User: The target is a plasmid stabilization protein from Verrucomicrobiota.

Target sequence: MKPYVFHREADEEFLEALRYYARISPELGGRFYDEMEKLLGDVRKAPLRYRVIRQPVRRHLSEIFPYALFYVDRPEDVWVLAVAHFRRKPLYWTHRLG

Starting antibody Fv, each chain numbered sequentially: VH: QVQLVQSGAEVKKPGSSVKVSCKASGYLQRYSILHWVRQAPGQGLEWMGWIFFADGETQYNEKFKGRVTITADKSTSTAYMELSSLRSEDTAVYYCARLSYRNRYWGQGTTVTVSS VL: DIQMTQSPSSLSASVGDRVTITCKASQNINNVLAWYQQKPGKAPKSLISSASYLQSGVPSRFSGSGSGTDFTLTISSLQPEDFATYFCQQYGSYPLTFGQGTKVEIK

Predicted complex (target, then binder):
């Protein structure tokens, strides 16, 4: 599978969501972890499969949690820009592009 | 591949402390929760607590509160479980485990024997 | 705390037998139950999660069923490598709790 890199703020978003669910129950913490692992795996297997939201950024949605991965397919890796809750403002991550 | 490799067996006297290590590797290890579970000879498994690797946040089984401390060193990807004020009934195999909703990985276990 | 009670505590069986082990939770845990196999001197091996989800590499002769409070592990045709102790475990709430185990011995 293609390598991956998390933007620092995406890393922080992932960790915060994991803590939130894990504090509720071991089941929810474990389910969120497995779902994010699946979404990242999906993107790494087929980086061009998911919808472009704003060039060059693509979005892959979870079907079971209110979260999405926002990412860029780079020549060397998949760059995860955001692990975004659906209630976040649209395009809040655009400053992460540079 | 997810791997959990634990430190070796220990023999301790009552009243002392033991610190067991668990080196974690594999996919998304940074985002994992590491559990500690023990098994006394001929008995079932008992959950002691967990640590979130990324920030060191912990949750403990109330049974062990005040005697167990779980820590992590991100630079070596190693978690530690320290049990203080050891008693003979603390003789057990101590396991670290990475338990998600569907995927469950276990260390090889560390035997701790508490005897005079 | 949620108590997990296994039945029987031990059983004797022959190669080829159908083996059934039950696990009862003291309160509803939906389907949030795992089964483990453990051989002497070894760490537990995960067999099943979510009551019925077979773990990768686990033979299809293993199956799990149940929801709520009553759960069953079935081995459809016992093999020599299946003589071991089996544990159930709930992971719906803290603290995580395990059944006391069921030892499956050769007849």
């Amino acid at each position: 599978m293609k390598p991956y890199v998390f933007h620092r703020e995406a890393d922080e978003e992932f960790l915060e969501a994991l803590r939130y669910y894990a504090r509720i129950s071991p089941e929810l913490g474990g389910r969120f972890y497995d779902e994010m692992e699946k979404l990242l795996g999906d993107v790494r297997k087929a980086p061009l499969r998911y919808r472009v939201i704003r060039q060059p950024v693509r979005r892959h949605l979870s079907e079971i949690f209110p979260y999405a991965l926002f990412y860029v397919d780079r020549p060397e890796d998949v760059w995860v820009l955001a692990v975004a809750h659906f209630r976040r403002k649209p395009l809040y991550w655009t400053h992460r592009l540079g | 591949q997810v791997q959990l490799v634990q430190s070796g067996a220990e023999v301790k006297k009552p009243g002392s402390s033991v610190k067991v290590s668990c080196k974690a590797s594999g996919y998304l290890q940074r985002y994992s929760i590491l559990h500690w579970v023990r098994q006394a000879p001929g008995q079932g498994l008992e959950w002691m607590g967990w640590i979130f690797f990324a920030d060191g946040e912990t949750q403990y089984n109330e049974k062990f509160k005040g005697r167990v401390t779980i820590t992590a060193d991100k630079s070596t990807s190693t978690a530690y479980m320290e049990l203080s004020s050891l008693r003979s009934e603390d003789t057990a195999v101590y396991y670290c485990a990475r338990l998600s909703y569907r995927n469950r990985y276990w260390g090889q276990g560390t035997t701790v024997t508490v005897s005079s | 705390d949620i108590q997990m009670t296994q039945s029987p505590s031990s059983l004797s069986a022959s190669v080829g037998d159908r083996v059934t082990i039950t696990c009862k939770a003291s309160q509803n845990i939906n389907n949030v139950l795992a089964w483990y196999q453990q051989k002497p001197g070894k760490a537990p091996k995960s067999l099943i999660s979510s009551a019925s989800y077979l773990q990768s590499g686990v033979p299809s002769r293993f199956s799990g069923s149940g929801s709520g409070t009553d759960f069953t592990l079935t081995i459809s045709s016992l093999q020599p490598e299946d003589f071991a102790t089996y544990f159930c475990q709930q992971y719906g709430s803290y603290p995580l709790t395990f059944g006391q185990g069921t030892k499956v011995e050769i007849k």

Advisor: All structures and binding effects here are model predictions, so experiments might show something different.

User: In the light chain, L:Tyr94 rests against the target's Ser25 and Pro26 and hydrogen-bonds to its Ala22 backbone. Does arginine in place of L:Tyr94 loosen the binder's hold?

Advisor: Yes, the predicted hold is far weaker, so the starting design remains the reference. The mutant cannot be placed reliably on the target, leaving its contacts unknown. A flexible, charged side chain may be a poor substitute for a ring against proline.

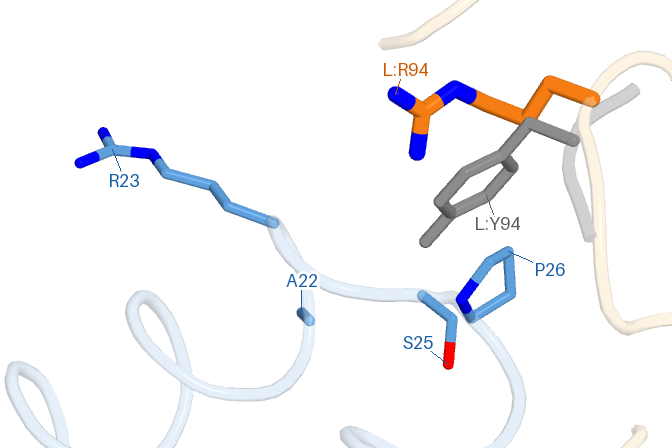
Arginine (orange) in place of L:Tyr94 (gray), with target residues Ala22, Arg23, Ser25 and Pro26 in blue. Dashes in these pictures mark polar contacts in a single prediction; the text follows the consensus of the predictions, so the two can differ.

User: In the heavy chain, H:Tyr31 contacts the target's Phe6, Asp11, Phe14, Leu15, Leu18 and Tyr33 (target residues take no prefix), hydrogen-bonding to Asp11. Is leucine in place of H:Tyr31 likely to strengthen binding?

Advisor: No, it is predicted to weaken it greatly. Leucine reaches only Phe14, and H:Tyr27 shifts toward Phe6 and Asp11, away from Glu37 and Arg44. Leucine seems too small for this pocket and has no hydroxyl for Asp11.

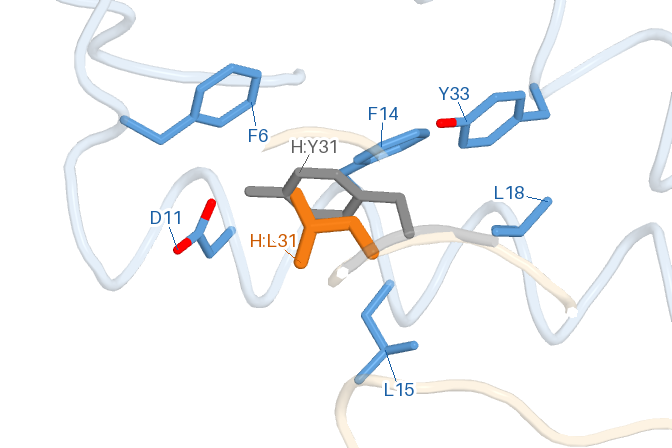
Leucine in place of H:Tyr31, with Phe6, Asp11, Phe14, Leu15, Leu18 and Tyr33.

User: H:Arg30 forms a salt bridge with Asp11. Is lysine in place of H:Arg30 favourable?

Advisor: No, it is computed to be unfavourable. Lysine keeps the salt bridge, so the contacts do not explain the loss.

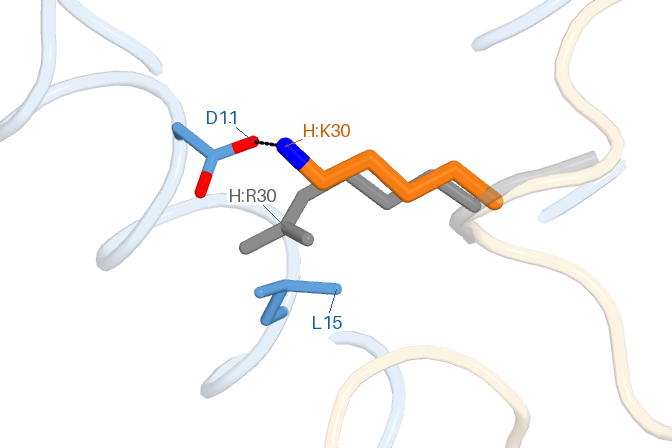
Lysine in place of H:Arg30, with Asp11 and Leu15.

User: H:Ile33 only grazes Ala22. With phenylalanine in place of H:Ile33, would the binder hold more firmly?

Advisor: Yes, more firmly in the model, and this mutant becomes the reference. The ring lies against Leu18 and Ala22, probably filling hydrophobic space that isoleucine leaves open. Elsewhere, H:Glu57 gains contact with Arg19, while H:Leu28 loses a backbone hydrogen bond to Tyr33.

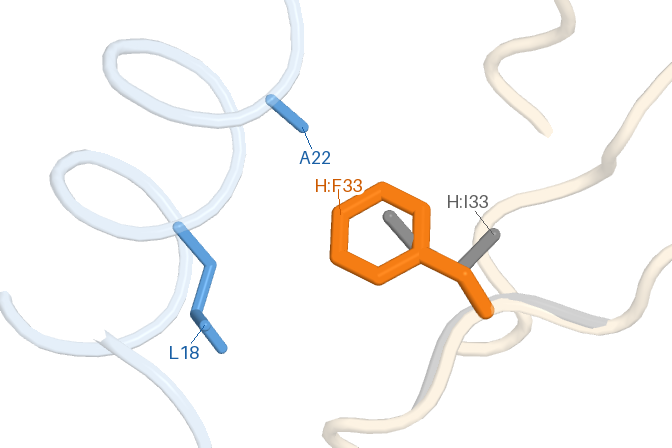
Phenylalanine in place of H:Ile33, with Leu18 and Ala22.

User: L:Gly92 sits at the fringe of Ser25, Pro26 and Glu27. Does tyrosine in place of L:Gly92 reduce the hold?

Advisor: No, the predicted hold is about the same, and glycine stays. H:Tyr101 gains a hydrogen bond to Arg31, but the new ring only skims the same three residues, apparently adding little useful surface.

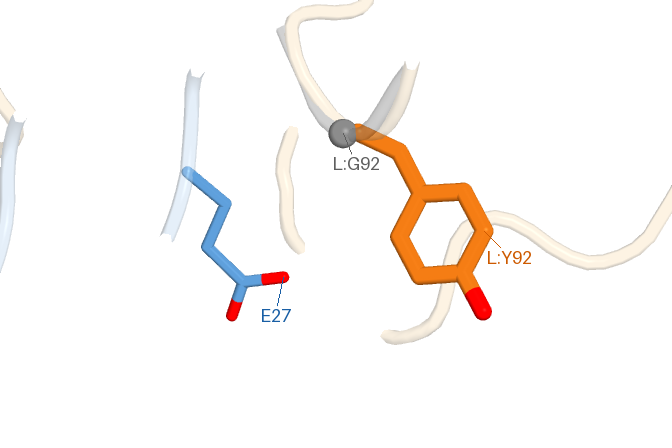
Tyrosine in place of L:Gly92, with Glu27.

User: L:Val32 leans on Glu27. Is tyrosine in place of L:Val32 likely to strengthen binding?

Advisor: No, weaker binding is expected. Tyrosine still meets Glu27, and the heavy chain even gains contacts with Tyr33 and Leu40, so the cause is unclear.

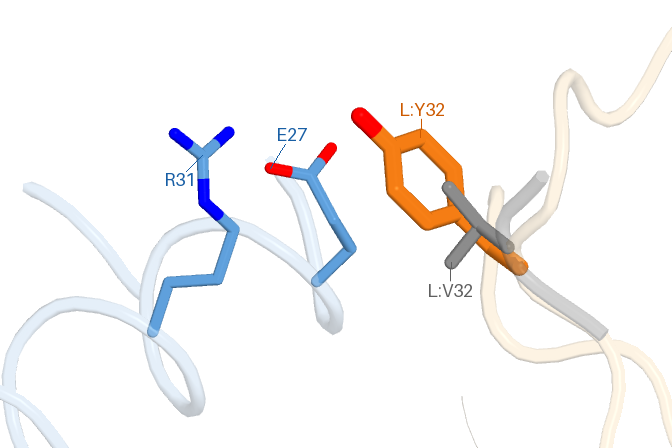
Tyrosine in place of L:Val32, with Glu27 and Arg31.

User: H:Leu28 nestles among Tyr4, Tyr33 and Glu37. Is phenylalanine in place of H:Leu28 a favourable change?

Advisor: No, the prediction is strongly unfavourable. Phenylalanine finds no lasting contact, H:Tyr27 loses Glu37 and Arg44, and H:Tyr31 loses Phe6. The ring probably cannot fit leucine's space and unsettles the surrounding loop.

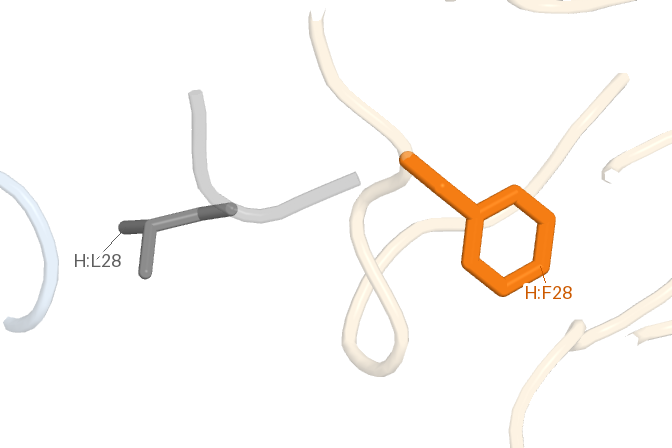
Phenylalanine in place of H:Leu28, with the old binder overlaid on the new pose and no target residue near enough to draw.

User: H:Glu57 lies against Arg19 and forms salt bridges with it and Arg23. Would tyrosine in place of H:Glu57 give a firmer hold?

Advisor: No, the modelled hold is less firm. Tyrosine touches both arginines and hydrogen-bonds to Arg23, but the salt bridges vanish. Amid other shifts, H:Tyr101 loses its packing against Glu27 and Gly30. The arginine pair likely prefers a negative partner.

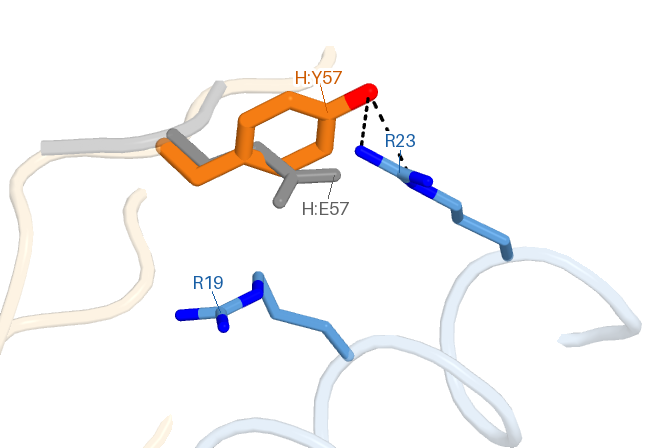
Tyrosine in place of H:Glu57, with Arg19 and Arg23.

User: H:Arg102 hydrogen-bonds to Asp34 through its backbone. Does tyrosine in place of H:Arg102 weaken the hold?

Advisor: No, the predicted hold becomes firmer, and the mutation joins H:Phe33 in the reference. The backbone bond persists, H:Tyr101 gains a hydrogen bond to Arg31, and H:Tyr27 settles against Arg44. Removing a positive charge from the loop facing Arg31 may be what helps.

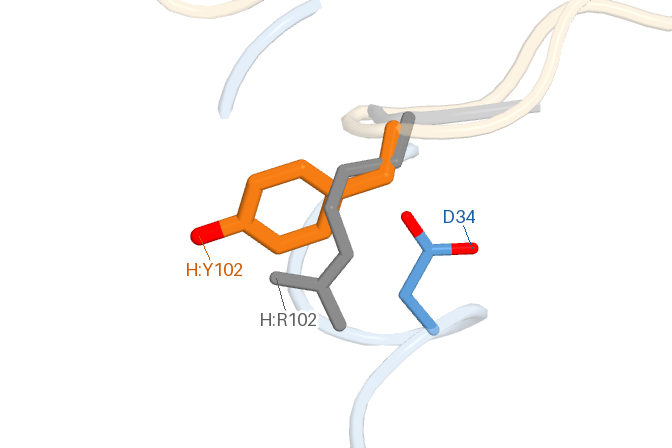
Tyrosine in place of H:Arg102, with Asp34.

User: H:Asn103 scarcely reaches Asp34 and Glu37. Is threonine in place of H:Asn103 likely to strengthen binding?

Advisor: No, it is predicted to be neutral, so asparagine stays. Threonine merely brushes Asp34, suggesting that neither side chain contributes much.

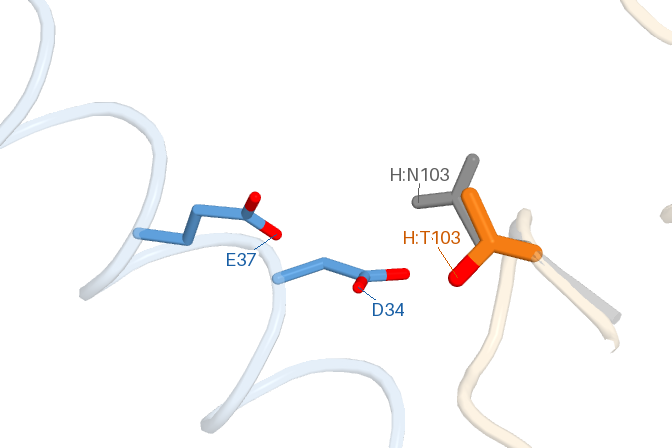
Threonine in place of H:Asn103, with Asp34 and Glu37.

User: H:Phe52 covers Leu15, Leu18 and Arg19. Is leucine in place of H:Phe52 favourable?

Advisor: Yes, it is computed to be favourable and enters the reference. Leucine keeps all three partners, while H:Phe33 now reaches Gly29, H:Trp50 meets Ala22 and H:Asp55 meets Leu15. The smaller side chain may let its neighbours draw closer to the target.

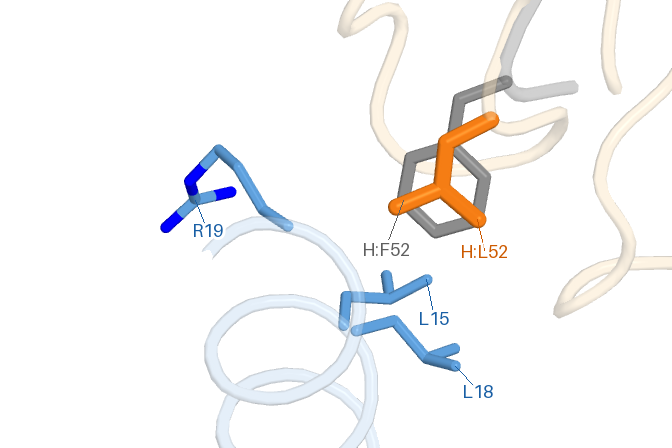
Leucine in place of H:Phe52, with Leu15, Leu18 and Arg19.

User: H:Tyr102 now rests on Asp34 besides making its backbone bond. Would isoleucine in place of H:Tyr102 hold more firmly?

Advisor: No, about as firmly in the model, so tyrosine stays. Isoleucine loses the packing but keeps the bond. The earlier gain therefore seems to come from replacing arginine with something uncharged, with no need for a ring.

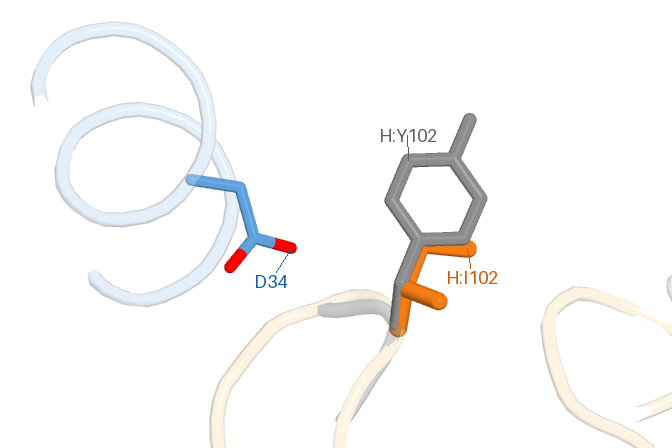
Isoleucine in place of H:Tyr102, with Asp34.

User: L:Tyr91 and Glu27 share a hydrogen bond between their backbones. Does phenylalanine in place of L:Tyr91 reduce the hold?

Advisor: No, the expected hold is essentially unaffected, and the reference stands. The bond survives, presumably because it does not involve the hydroxyl.

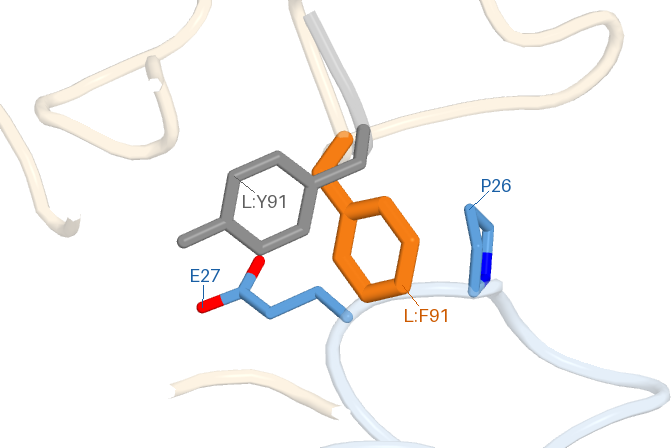
Phenylalanine in place of L:Tyr91, with Pro26 and Glu27.

User: L:Tyr94 still touches Ser25 and Pro26 and bonds to the Ala22 backbone. Is phenylalanine in place of L:Tyr94 likely to strengthen binding?

Advisor: No, the prediction is neutral, and tyrosine stays. The hydrogen bond disappears, the ring contacts remain, and H:Glu57 gains packing against Arg23. Set beside the arginine mutant, this suggests that the ring matters more than its hydroxyl.

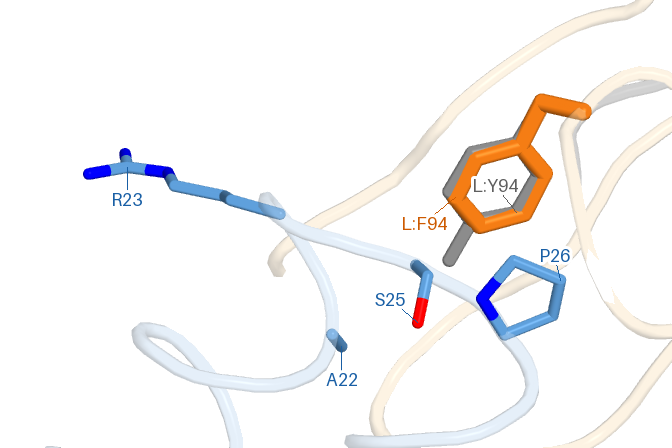
Phenylalanine in place of L:Tyr94, with Ala22, Arg23, Ser25 and Pro26.

User: H:Arg98 hydrogen-bonds to Tyr33. Is proline in place of H:Arg98 favourable?

Advisor: No, it is modelled as unfavourable. Proline makes no stable contact, and although other residues pick up Tyr33, H:Leu52 and H:Asp55 lose packing around Leu15 and Arg19. Both the missing bond and proline's constrained backbone could contribute.

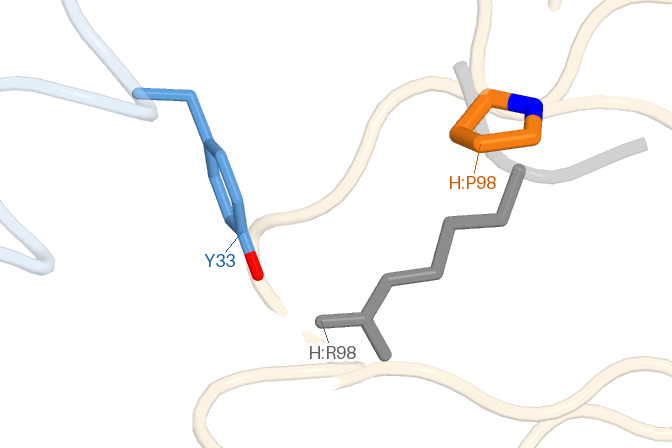
Proline in place of H:Arg98, with Tyr33.

User: L:Leu96 sits against Pro26. With proline in place of L:Leu96, would the binder hold more firmly?

Advisor: No, the computed hold is much as before, so leucine stays. A few heavy-chain contacts drop away, but proline still meets Pro26, and that nonpolar contact may suffice.

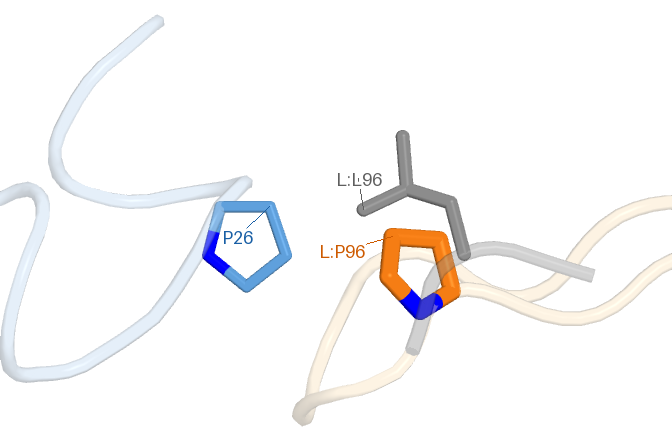
Proline in place of L:Leu96, with Pro26.

User: H:Tyr31 still fills the pocket of Phe6, Phe14, Leu15, Leu18 and Tyr33 and bonds to Asp11. Does aspartate in place of H:Tyr31 loosen the hold?

Advisor: Yes, the predicted hold is greatly reduced. Aspartate hardly reaches Leu18 and Tyr33, and H:Tyr27 loses Tyr4, Leu40 and its bond to Arg44. Like leucine, aspartate probably underfills the pocket, and it also brings negative charge near Asp11.

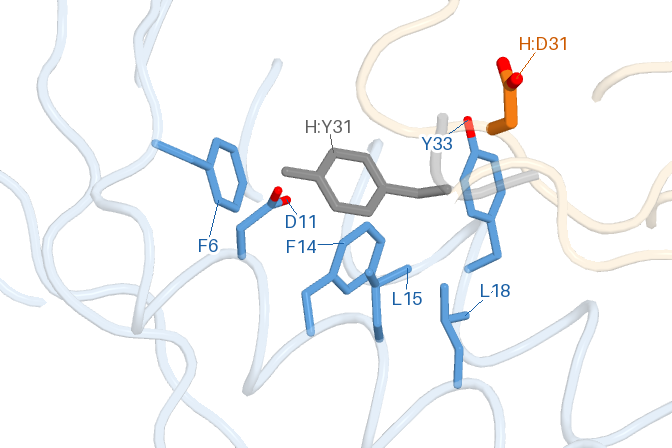
Aspartate in place of H:Tyr31, with Phe6, Asp11, Phe14, Leu15, Leu18 and Tyr33.

User: Which design is best overall?

Advisor: The one with phenylalanine in place of H:Ile33, leucine in place of H:Phe52 and tyrosine in place of H:Arg102. It is predicted to bind far better than the starting design, and its interface is modelled with confidence.

Final sequence: VH: QVQLVQSGAEVKKPGSSVKVSCKASGYLQRYSFLHWVRQAPGQGLEWMGWILFADGETQYNEKFKGRVTITADKSTSTAYMELSSLRSEDTAVYYCARLSYYNRYWGQGTTVTVSS VL: DIQMTQSPSSLSASVGDRVTITCKASQNINNVLAWYQQKPGKAPKSLISSASYLQSGVPSRFSGSGSGTDFTLTISSLQPEDFATYFCQQYGSYPLTFGQGTKVEIK

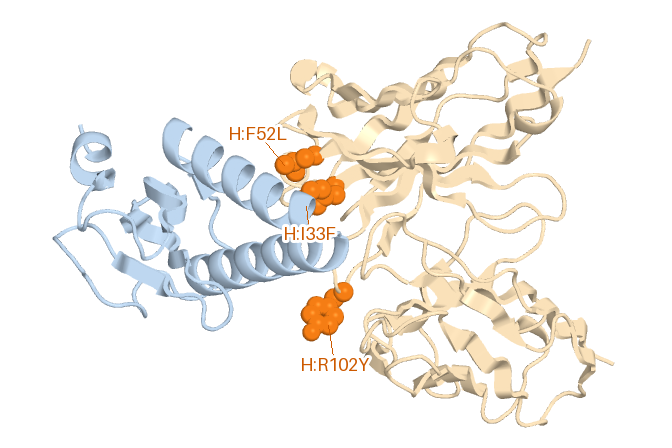
The final complex, with the target pale blue, the binder pale orange and the mutated side chains as orange spheres.

User: What does this target want from a binder?

Advisor: The predictions favour closely fitted hydrophobic side chains: H:Tyr31 in the pocket by Phe14, H:Tyr27 and H:Leu28 by Tyr4 and Glu37, and an aromatic H:Phe33 with a compact H:Leu52 around Leu18. At Pro26, they favour a ring at L:94, either tyrosine or phenylalanine.

Around that core, they favour complementary charges, with H:Arg30 facing Asp11, and H:Asp55 and H:Glu57 facing Arg19 and Arg23. H:Arg98 supplies a hydrogen bond to Tyr33, and H:Ser100 through H:Tyr102 bond to Asp34, with tyrosine or isoleucine preferred over arginine at H:102.

They argue against small or acidic residues at H:31, added bulk at H:28 or L:32, arginine at L:94, lysine at H:30, proline at H:98 and losing the acid at H:57. The mutations at L:91, L:92, L:96 and H:103 make little predicted difference.